User: What surface does this minibinder cover on its target, an FkbM family methyltransferase from Roseobacteraceae?

Target: MTPSFPHTICCNEHGFYCVPDEFAQKVVPGVLAKGQVYEPRTLNLLRRKAGSGDVVSGGAFVGDFFPALASGLADGAVLWSFEPHPLSFAAAQHTIALNGLDNVRLANVAVGDSRGVLPLEIYDHARQLPAAAASRLVAKGGGEGYVDVEVTRIDDLVPAERRVSILHLDIEGFEQKALTGAARLIRDNAPLIVLEAPTPRRAALYLDQLQAMVPEHGYVLGGALEANSFYVPTA

Starting binder: MERYTFRTFSDEELREFIEINKLVRELLPVLSVEETIEEVKKKFGSAEMSDHIEEIVEQNQRILERRRRRRRRR

A model of the two together, with the target as the first chain:
Amino acid sequence: MTPSFPHTICCNEHGFYCVPDEFAQKVVPGVLAKGQVYEPRTLNLLRRKAGSGDVVSGGAFVGDFFPALASGLADGAVLWSFEPHPLSFAAAQHTIALNGLDNVRLANVAVGDSRGVLPLEIYDHARQLPAAAASRLVAKGGGEGYVDVEVTRIDDLVPAERRVSILHLDIEGFEQKALTGAARLIRDNAPLIVLEAPTPRRAALYLDQLQAMVPEHGYVLGGALEANSFYVPTA
Amino acid sequence: MERYTFRTFSDEELREFIEINKLVRELLPVLSVEETIEEVKKKFGSAEMSDHIEEIVEQNQRILERRRRRRRRR
Repeated sequence: MTPSFPHTICCNEHGFYCVPDEFAQKVVPGVLAKGQVYEPRTLNLLRRKAGSGDVVSGGAFVGDFFPALASGLADGAVLWSFEPHPLSFAAAQHTIALNGLDNVRLANVAVGDSRGVLPLEIYDHARQLPAAAASRLVAKGGGEGYVDVEVTRIDDLVPAERRVSILHLDIEGFEQKALTGAARLIRDNAPLIVLEAPTPRRAALYLDQLQAMVPEHGYVLGGALEANSFYVPTA
Repeated sequence: MERYTFRTFSDEELREFIEINKLVRELLPVLSVEETIEEVKKKFGSAEMSDHIEEIVEQNQRILERRRRRRRRR
């Protein structure tokens, strides 16, 4: 049973969202509280490029991309998502229920290059605030401010028979490991890949990885929107 | 006037909101906004969220109309 938590229901042009009050001072909750859309240019790109395929998009946080993405999918297509943070996961489940989204598959896991358990940093000790959407996996952690979370591979979450047109990741520094864990999905589908990349160096690093992993797809860096770099297959 | 936030404090309030939204999504395709409000009030008029029913219906109507425009453009 998911624990009860204080929350606010927000809405915007795409639907309704469950936002934990604990996170109210963070960027995404602030945008939602104003009735606005977080990262609207990225979201519009994902909606335009989904076509008839499934979309993989995560971390989910509170499911702020779910109403817009799920409502734009073709019949029979699925939005696959994941969120390791237990409070964010519970909020995202409520966001799904609030909007009646029957084409979203949300898992309470982090994604990486293998299966296991790792600590997730859920409290920002330097700022003395919840980390919220900035929660990140660490190699060692324990005690207050950390929670152990399941880690799996995207290839273990998305069945091999699915046709996937978009792989979108914003997971606070685990993108390279998640890409390794999605090698089959990427090889089989040549999806548009969209990765949060805070610097041009990071964006180039992801391109190098994709070119090494799947040279047959000819990925190029097509640009960036709202600090999300997008990678286009050319072959 | 458009409302962007609804504050809830209990599992019952959240469950009521989810059930109200579900009924509204079922009714708006076949009833007017005014008829939908009246039907929702019959079922949820004494619920914790009852003061929000009109706003909930109106927001769902805006969402439905936006989705209809996107579908027509595809």

Model: It covers the strands near the target's N terminus, including I9, C11 and F16, and a neighbouring helix bearing A97 and L98. The binder's opening loop runs along a strand edge, while its first and third helices lie across this largely hydrophobic patch. All structures and outcomes here are computed, not measured.

User: The first round changes the binder's T to L at position 5 and F to L at position 9. What happens?

Model: Binder T5 touches target T8 and A33, while F9 has no lasting partner. The modelled interface improves, making this the working design, on which subsequent replacements build. L5 forms a backbone hydrogen bond with target I9 and meets C11 and F16; L9 bonds through its backbone to target H7 and rests against I9. Leucine plausibly suits these nonpolar neighbours, though neither replacement is tested alone.

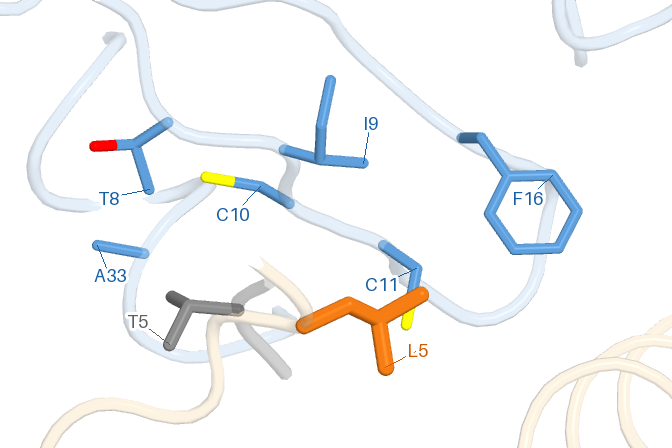
T to L at position 5, old side chain gray and new orange, with target residues including I9, C11 and F16 in blue. Here and below, any dashes link polar atoms that lie close in one sampled model; the text follows the consensus of the predictions, so the two can differ.

User: What about R to Y at position 25 and R to K at position 66?

Model: R25 hydrogen-bonds to the backbone of target L98 and touches N99; R66 forms a salt bridge with target E13. The pair is predicted to be deleterious. Y25 keeps those contacts and adds target G100, but K66 touches E13 without the salt bridge, which may explain the loss.

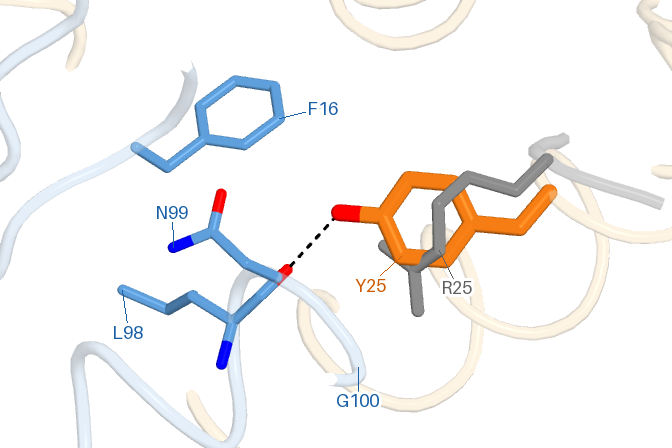
R to Y at position 25, beside target L98, N99 and G100.

User: And E to M at position 2, F to L at 6, T to N at 8 and R to Q at 67?

Model: On the target, E2 touches A33, F6 pairs with I9, binder T8 meets P6 and H7, and R67 reaches H14 and S71. The modelled interface deteriorates sharply. N8 gains a hydrogen bond to target D21, but M2 leaves A33, Q67 loses the bond to H14, and binder L5 stops pairing with I9. The losses are too scattered to blame one replacement.

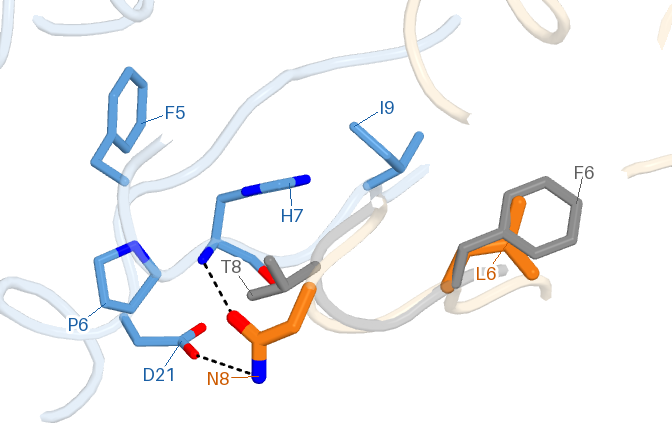
T to N at position 8 and F to L at position 6, near target H7, I9 and D21.

User: How do N to M at position 21 and Q to S at position 59 fare?

Model: Both old residues lie against target F16; N21 also bonds to the backbone of target L98, and Q59 touches C11. This round is predicted to be strongly deleterious. Both new residues keep only F16. Methionine's side chain cannot donate the hydrogen bond, and serine is probably too short to reach C11.

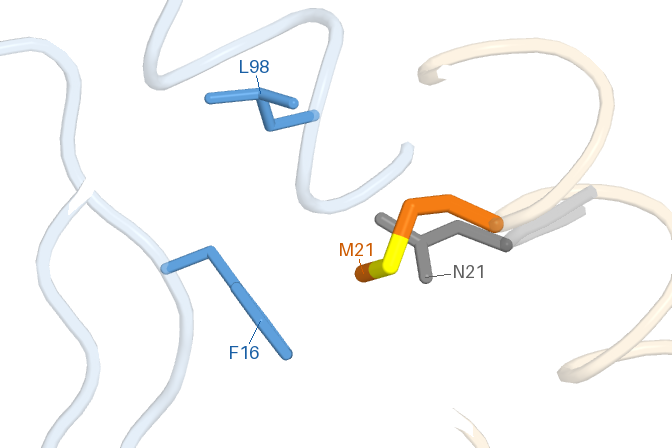
N to M at position 21, with target F16 and L98.

User: What follows from R to F at position 3, T to N at 8, F to M at 17 and E to D at 55?

Model: R3 pairs with the backbone of target A33, binder T8 meets P6 and H7, and F17 covers target I9, F16 and L98. E55 has no steady partner. The modelled interface improves, and all four join the working design. F3 settles against target C11, N12 and G35, N8 keeps the backbone pairing with H7, M17 retains the same partners, and D55 stays free. The new aromatic packing may help, but its share is unknown.

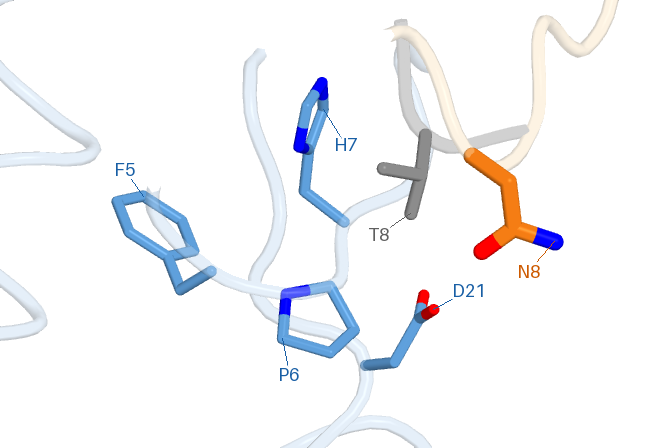
T to N at position 8, near target P6, H7 and D21.

User: What about F to K at position 6, I to L at 18, Q to M at 59 and R to H at 71?

Model: F6 contacts target I9 and C11, I18 target A97 and L98, and Q59 target C11, N12 and F16; R71 grazes target S71. The combination is predicted to be highly deleterious. The binder cannot be placed reliably, so new contacts are unknown. Putting a charge beside I9 is one possible cause.

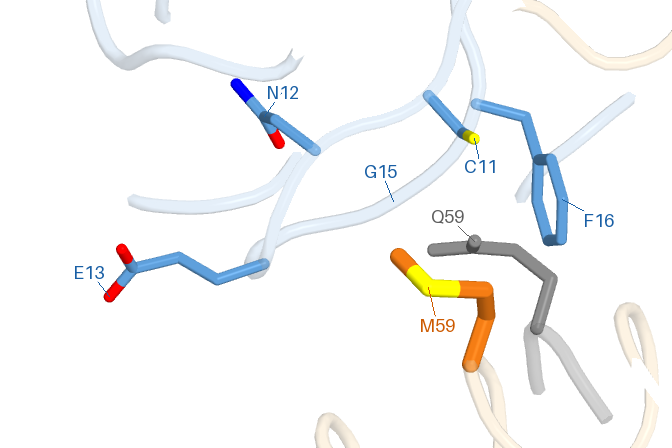
Q to M at position 59, beside target C11, N12 and F16.

User: And S to R at position 50 with Q to N at position 59?

Model: S50 has no stable contact; Q59 touches target C11 and F16 and bonds to the backbone of N12. The pair is predicted to be beneficial and enters the working design. R50 remains unengaged, and N59 keeps the packing without that bond. Elsewhere, binder N8 gains contact with target P6 and hydrogen bonds to H7 and D21. Contacts at the replaced positions don't explain the gain.

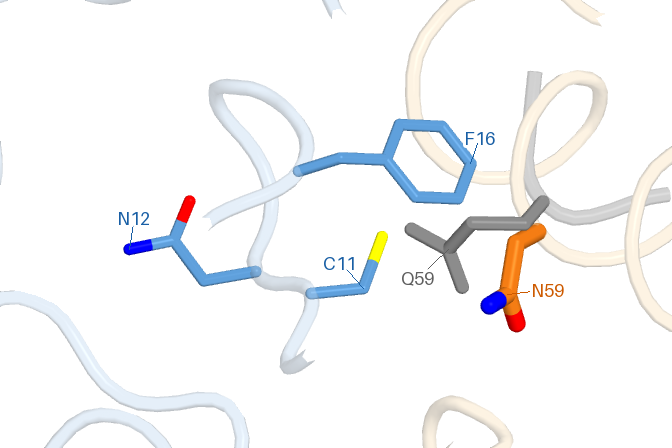
Q to N at position 59, with target C11, N12 and F16.

User: What do F to L at position 6 and N to F at position 8 do?

Model: F6 pairs with and leans on target I9, while N8 engages target P6, H7 and D21. The modelled interface deteriorates greatly, leaving no trustworthy placement. Losing the ring at 6, the polar amide at 8, or both may unsettle the loop.

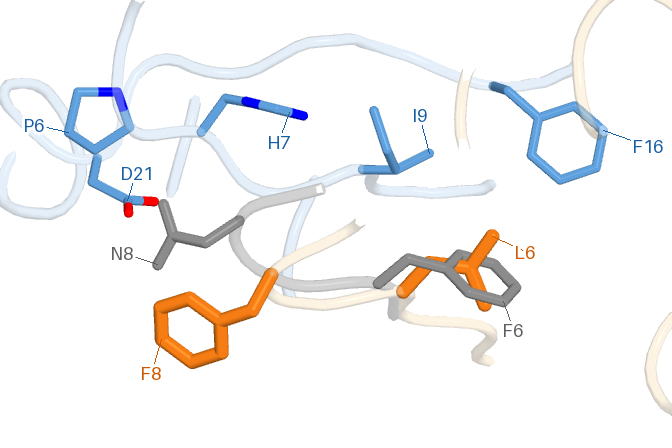
N to F at position 8 and F to L at position 6, near target H7, I9 and D21.

User: How about Y to W at position 4, R to L at 7, L to R at 9 and I to Y at 18?

Model: Y4 brushes target I9 and C11, R7 bonds to target T8, L9 meets target H7 and I9, and I18 covers target A97 and L98. These are predicted to be strongly deleterious. The binder sits differently: Y18 meets target N12 and E13, L7 grazes A97, and W4 and R9 lack steady partners. Charge at 9 or bulk at 18 may disfavor the earlier fit.

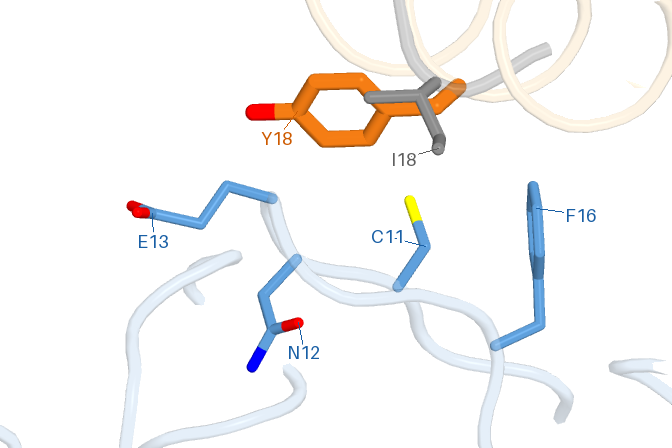
I to Y at position 18, with the designs overlaid near target N12 and E13.

User: And N to E at position 8 with N to V at position 21?

Model: N8 engages target P6, H7 and D21; binder N21 contacts target F16 and L98. The modelled interface deteriorates severely, and no dependable arrangement emerges. Glutamate may repel target D21, and valine's side chain cannot hydrogen-bond to L98.

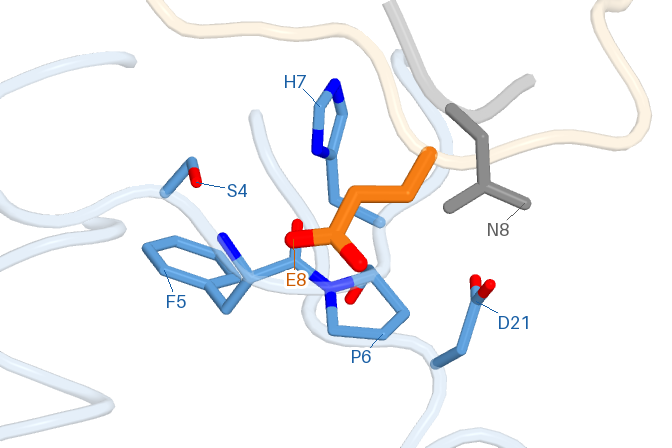
N to E at position 8, overlaid on the earlier pose near target H7 and D21.

User: What comes of Y to K at position 4 and I to V at position 63?

Model: Y4 skims target I9 and C11; I63 rests on target C11, E13, G15 and F16. The round is predicted to be neutral, so the working design stands. K4 skims the same residues, and V63 keeps only E13 and G15, suggesting some packing here is dispensable.

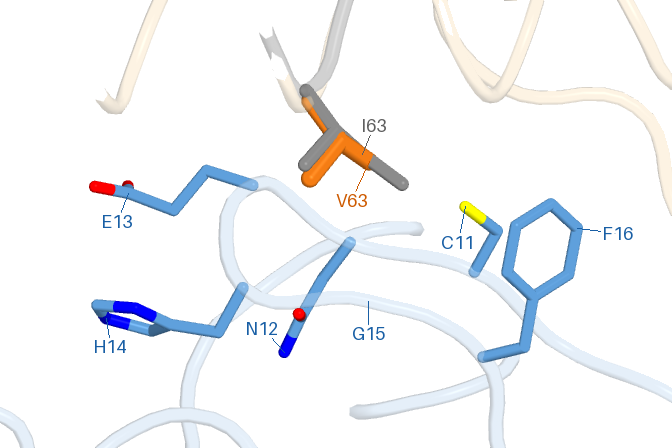
I to V at position 63, with target C11, E13, G15 and F16.

User: What about R to Q at position 7, N to D at 8, M to I at 17 and R to K at 70?

Model: R7 bonds to target T8, and N8 to target H7 and D21. M17 covers target I9, F16 and L98, and R70 salt-bridges target E13. The set is predicted to be very deleterious, with no reliable binding geometry. Repulsion between binder D8 and target D21, or awkward branching at 17, could contribute.

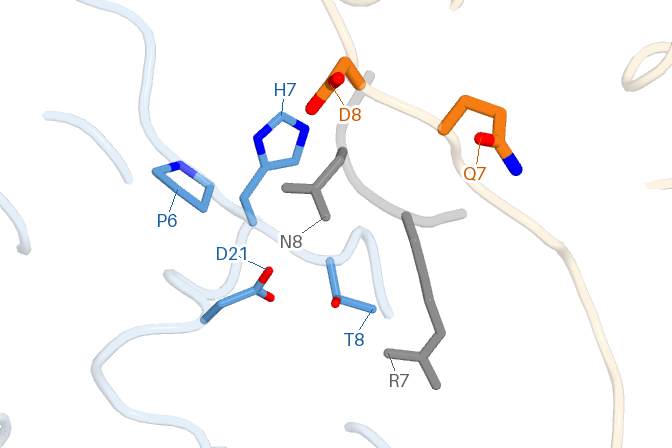
N to D at position 8 and R to Q at position 7, overlaid on the earlier pose near target H7, T8 and D21.

User: And R to K at position 7, N to A at 60, I to V at 63 and R to A at 66?

Model: R7 bonds to target T8, N60 and I63 share target F16, and R66 salt-bridges target E13. The modelled interface is essentially unchanged, and nothing is carried forward. On the target, K7 touches T8, A60 keeps F16, V63 spans E13 to G15, and A66 touches E13. The salt bridge appears expendable, weakening it as the explanation for the second round.

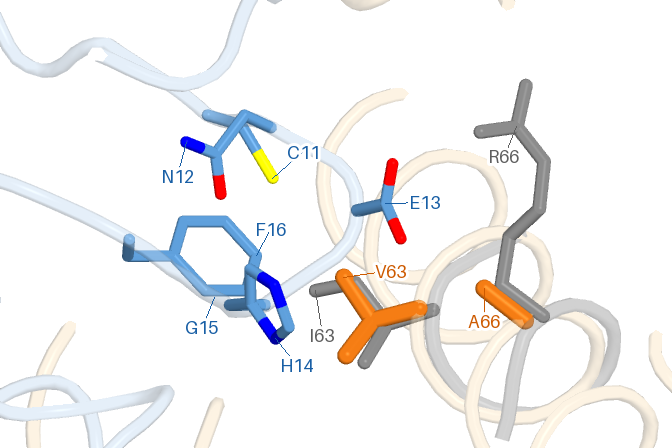
I to V at position 63 and R to A at position 66, along target E13 to F16.

User: How do N to D at position 21 and N to K at position 59 fare?

Model: Both asparagines touch target F16; N21 also bonds to target L98, and N59 meets C11. The modelled interface deteriorates drastically, leaving the binder's position uncertain. Burying charges beside F16 is probably costly, and aspartate cannot donate a hydrogen bond to a backbone carbonyl.

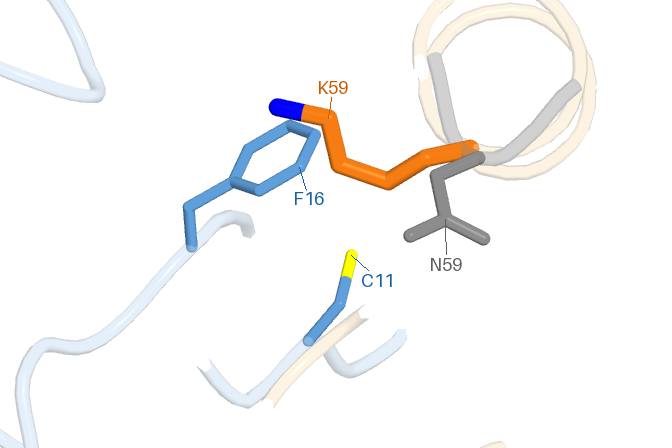
N to K at position 59, overlaid on the earlier pose beside target C11 and F16.

User: What about F to W at position 6, M to E at 17, I to S at 56 and R to E at 70?

Model: F6 and M17 share target I9, with M17 also covering F16 and L98. I56 grazes target F16, and R70 meets target E13 and H14. This is predicted to be strongly deleterious. The binder shifts, W6 lands on target L225, and the other three hold no steady contact. Glutamate facing the hydrophobic patch is a plausible contributor.

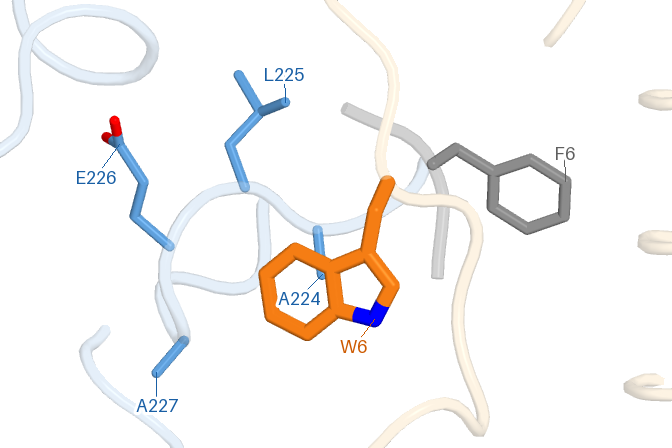
F to W at position 6, with the designs overlaid near target A224 to A227.

User: And R to Q at position 7 with N to Q at position 8?

Model: R7 hydrogen-bonds to target T8, and N8 to target H7 and D21. The pair is predicted to be neutral and is not kept. Q7 leans on T8, while Q8 retains only the backbone pairing with H7, so the bond to D21 seems optional.

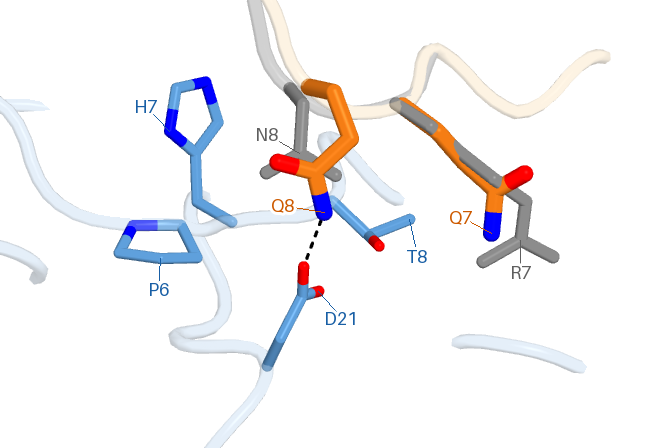
N to Q at position 8 and R to Q at position 7, near target H7, T8 and D21.

User: What do L to M at position 5 and R to L at position 7 do?

Model: L5 touches target T8 and C10, and R7 bonds to T8. The modelled interface holds about level, so the working design stays. M5 adds target A33, and L7 lies against T8, which apparently accepts varied neighbours.

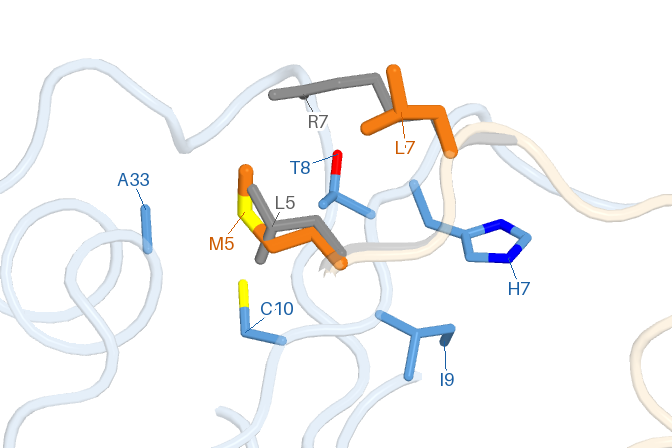
L to M at position 5 and R to L at position 7, with target T8, C10 and A33.

User: Which design comes out best overall?

Model: The working design from round seven, carrying F3, L5, N8, L9, M17, R50, D55 and N59. Its modelled interface improves greatly over the start and is predicted with confidence.

Final binder: MEFYLFRNLSDEELREMIEINKLVRELLPVLSVEETIEEVKKKFGSAEMRDHIEDIVENNQRILERRRRRRRRR

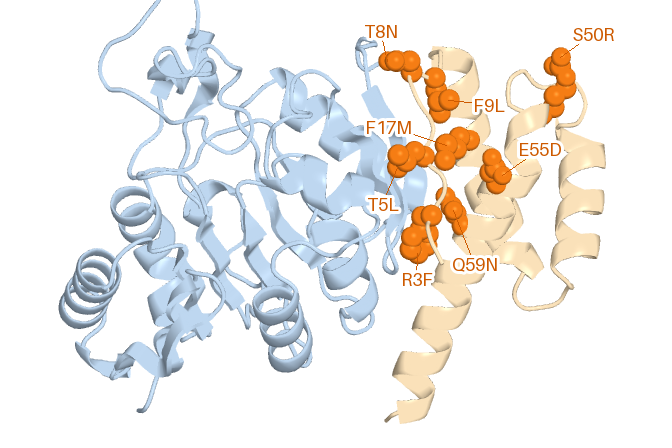
The whole final complex, target pale blue and binder pale orange, with side chains that differ from the start as orange spheres.

User: So what does this target want from a binder?

Model: The predictions favor a loop whose backbone pairs with target H7 and I9, with hydrophobic side chains at binder positions 3, 5 and 9, phenylalanine at 6, and an uncharged polar residue at 8. Over target F16 and the helix bearing L98, they favor nonpolar residues at binder positions 14, 17 and 18, and neutral amides at 21 and 59. Binder R25 adds a hydrogen bond to L98, while positions 4, 7, 60, 63 and 66 tolerate some variation.

Because replacements always come in groups, individual preferences remain inferences. Still, the predictions argue against acidic or aromatic residues at 8, against giving up the binder's F6 or N21, and against charges at 6, 9, 17, 21 or 59, which face the target's hydrophobic patch.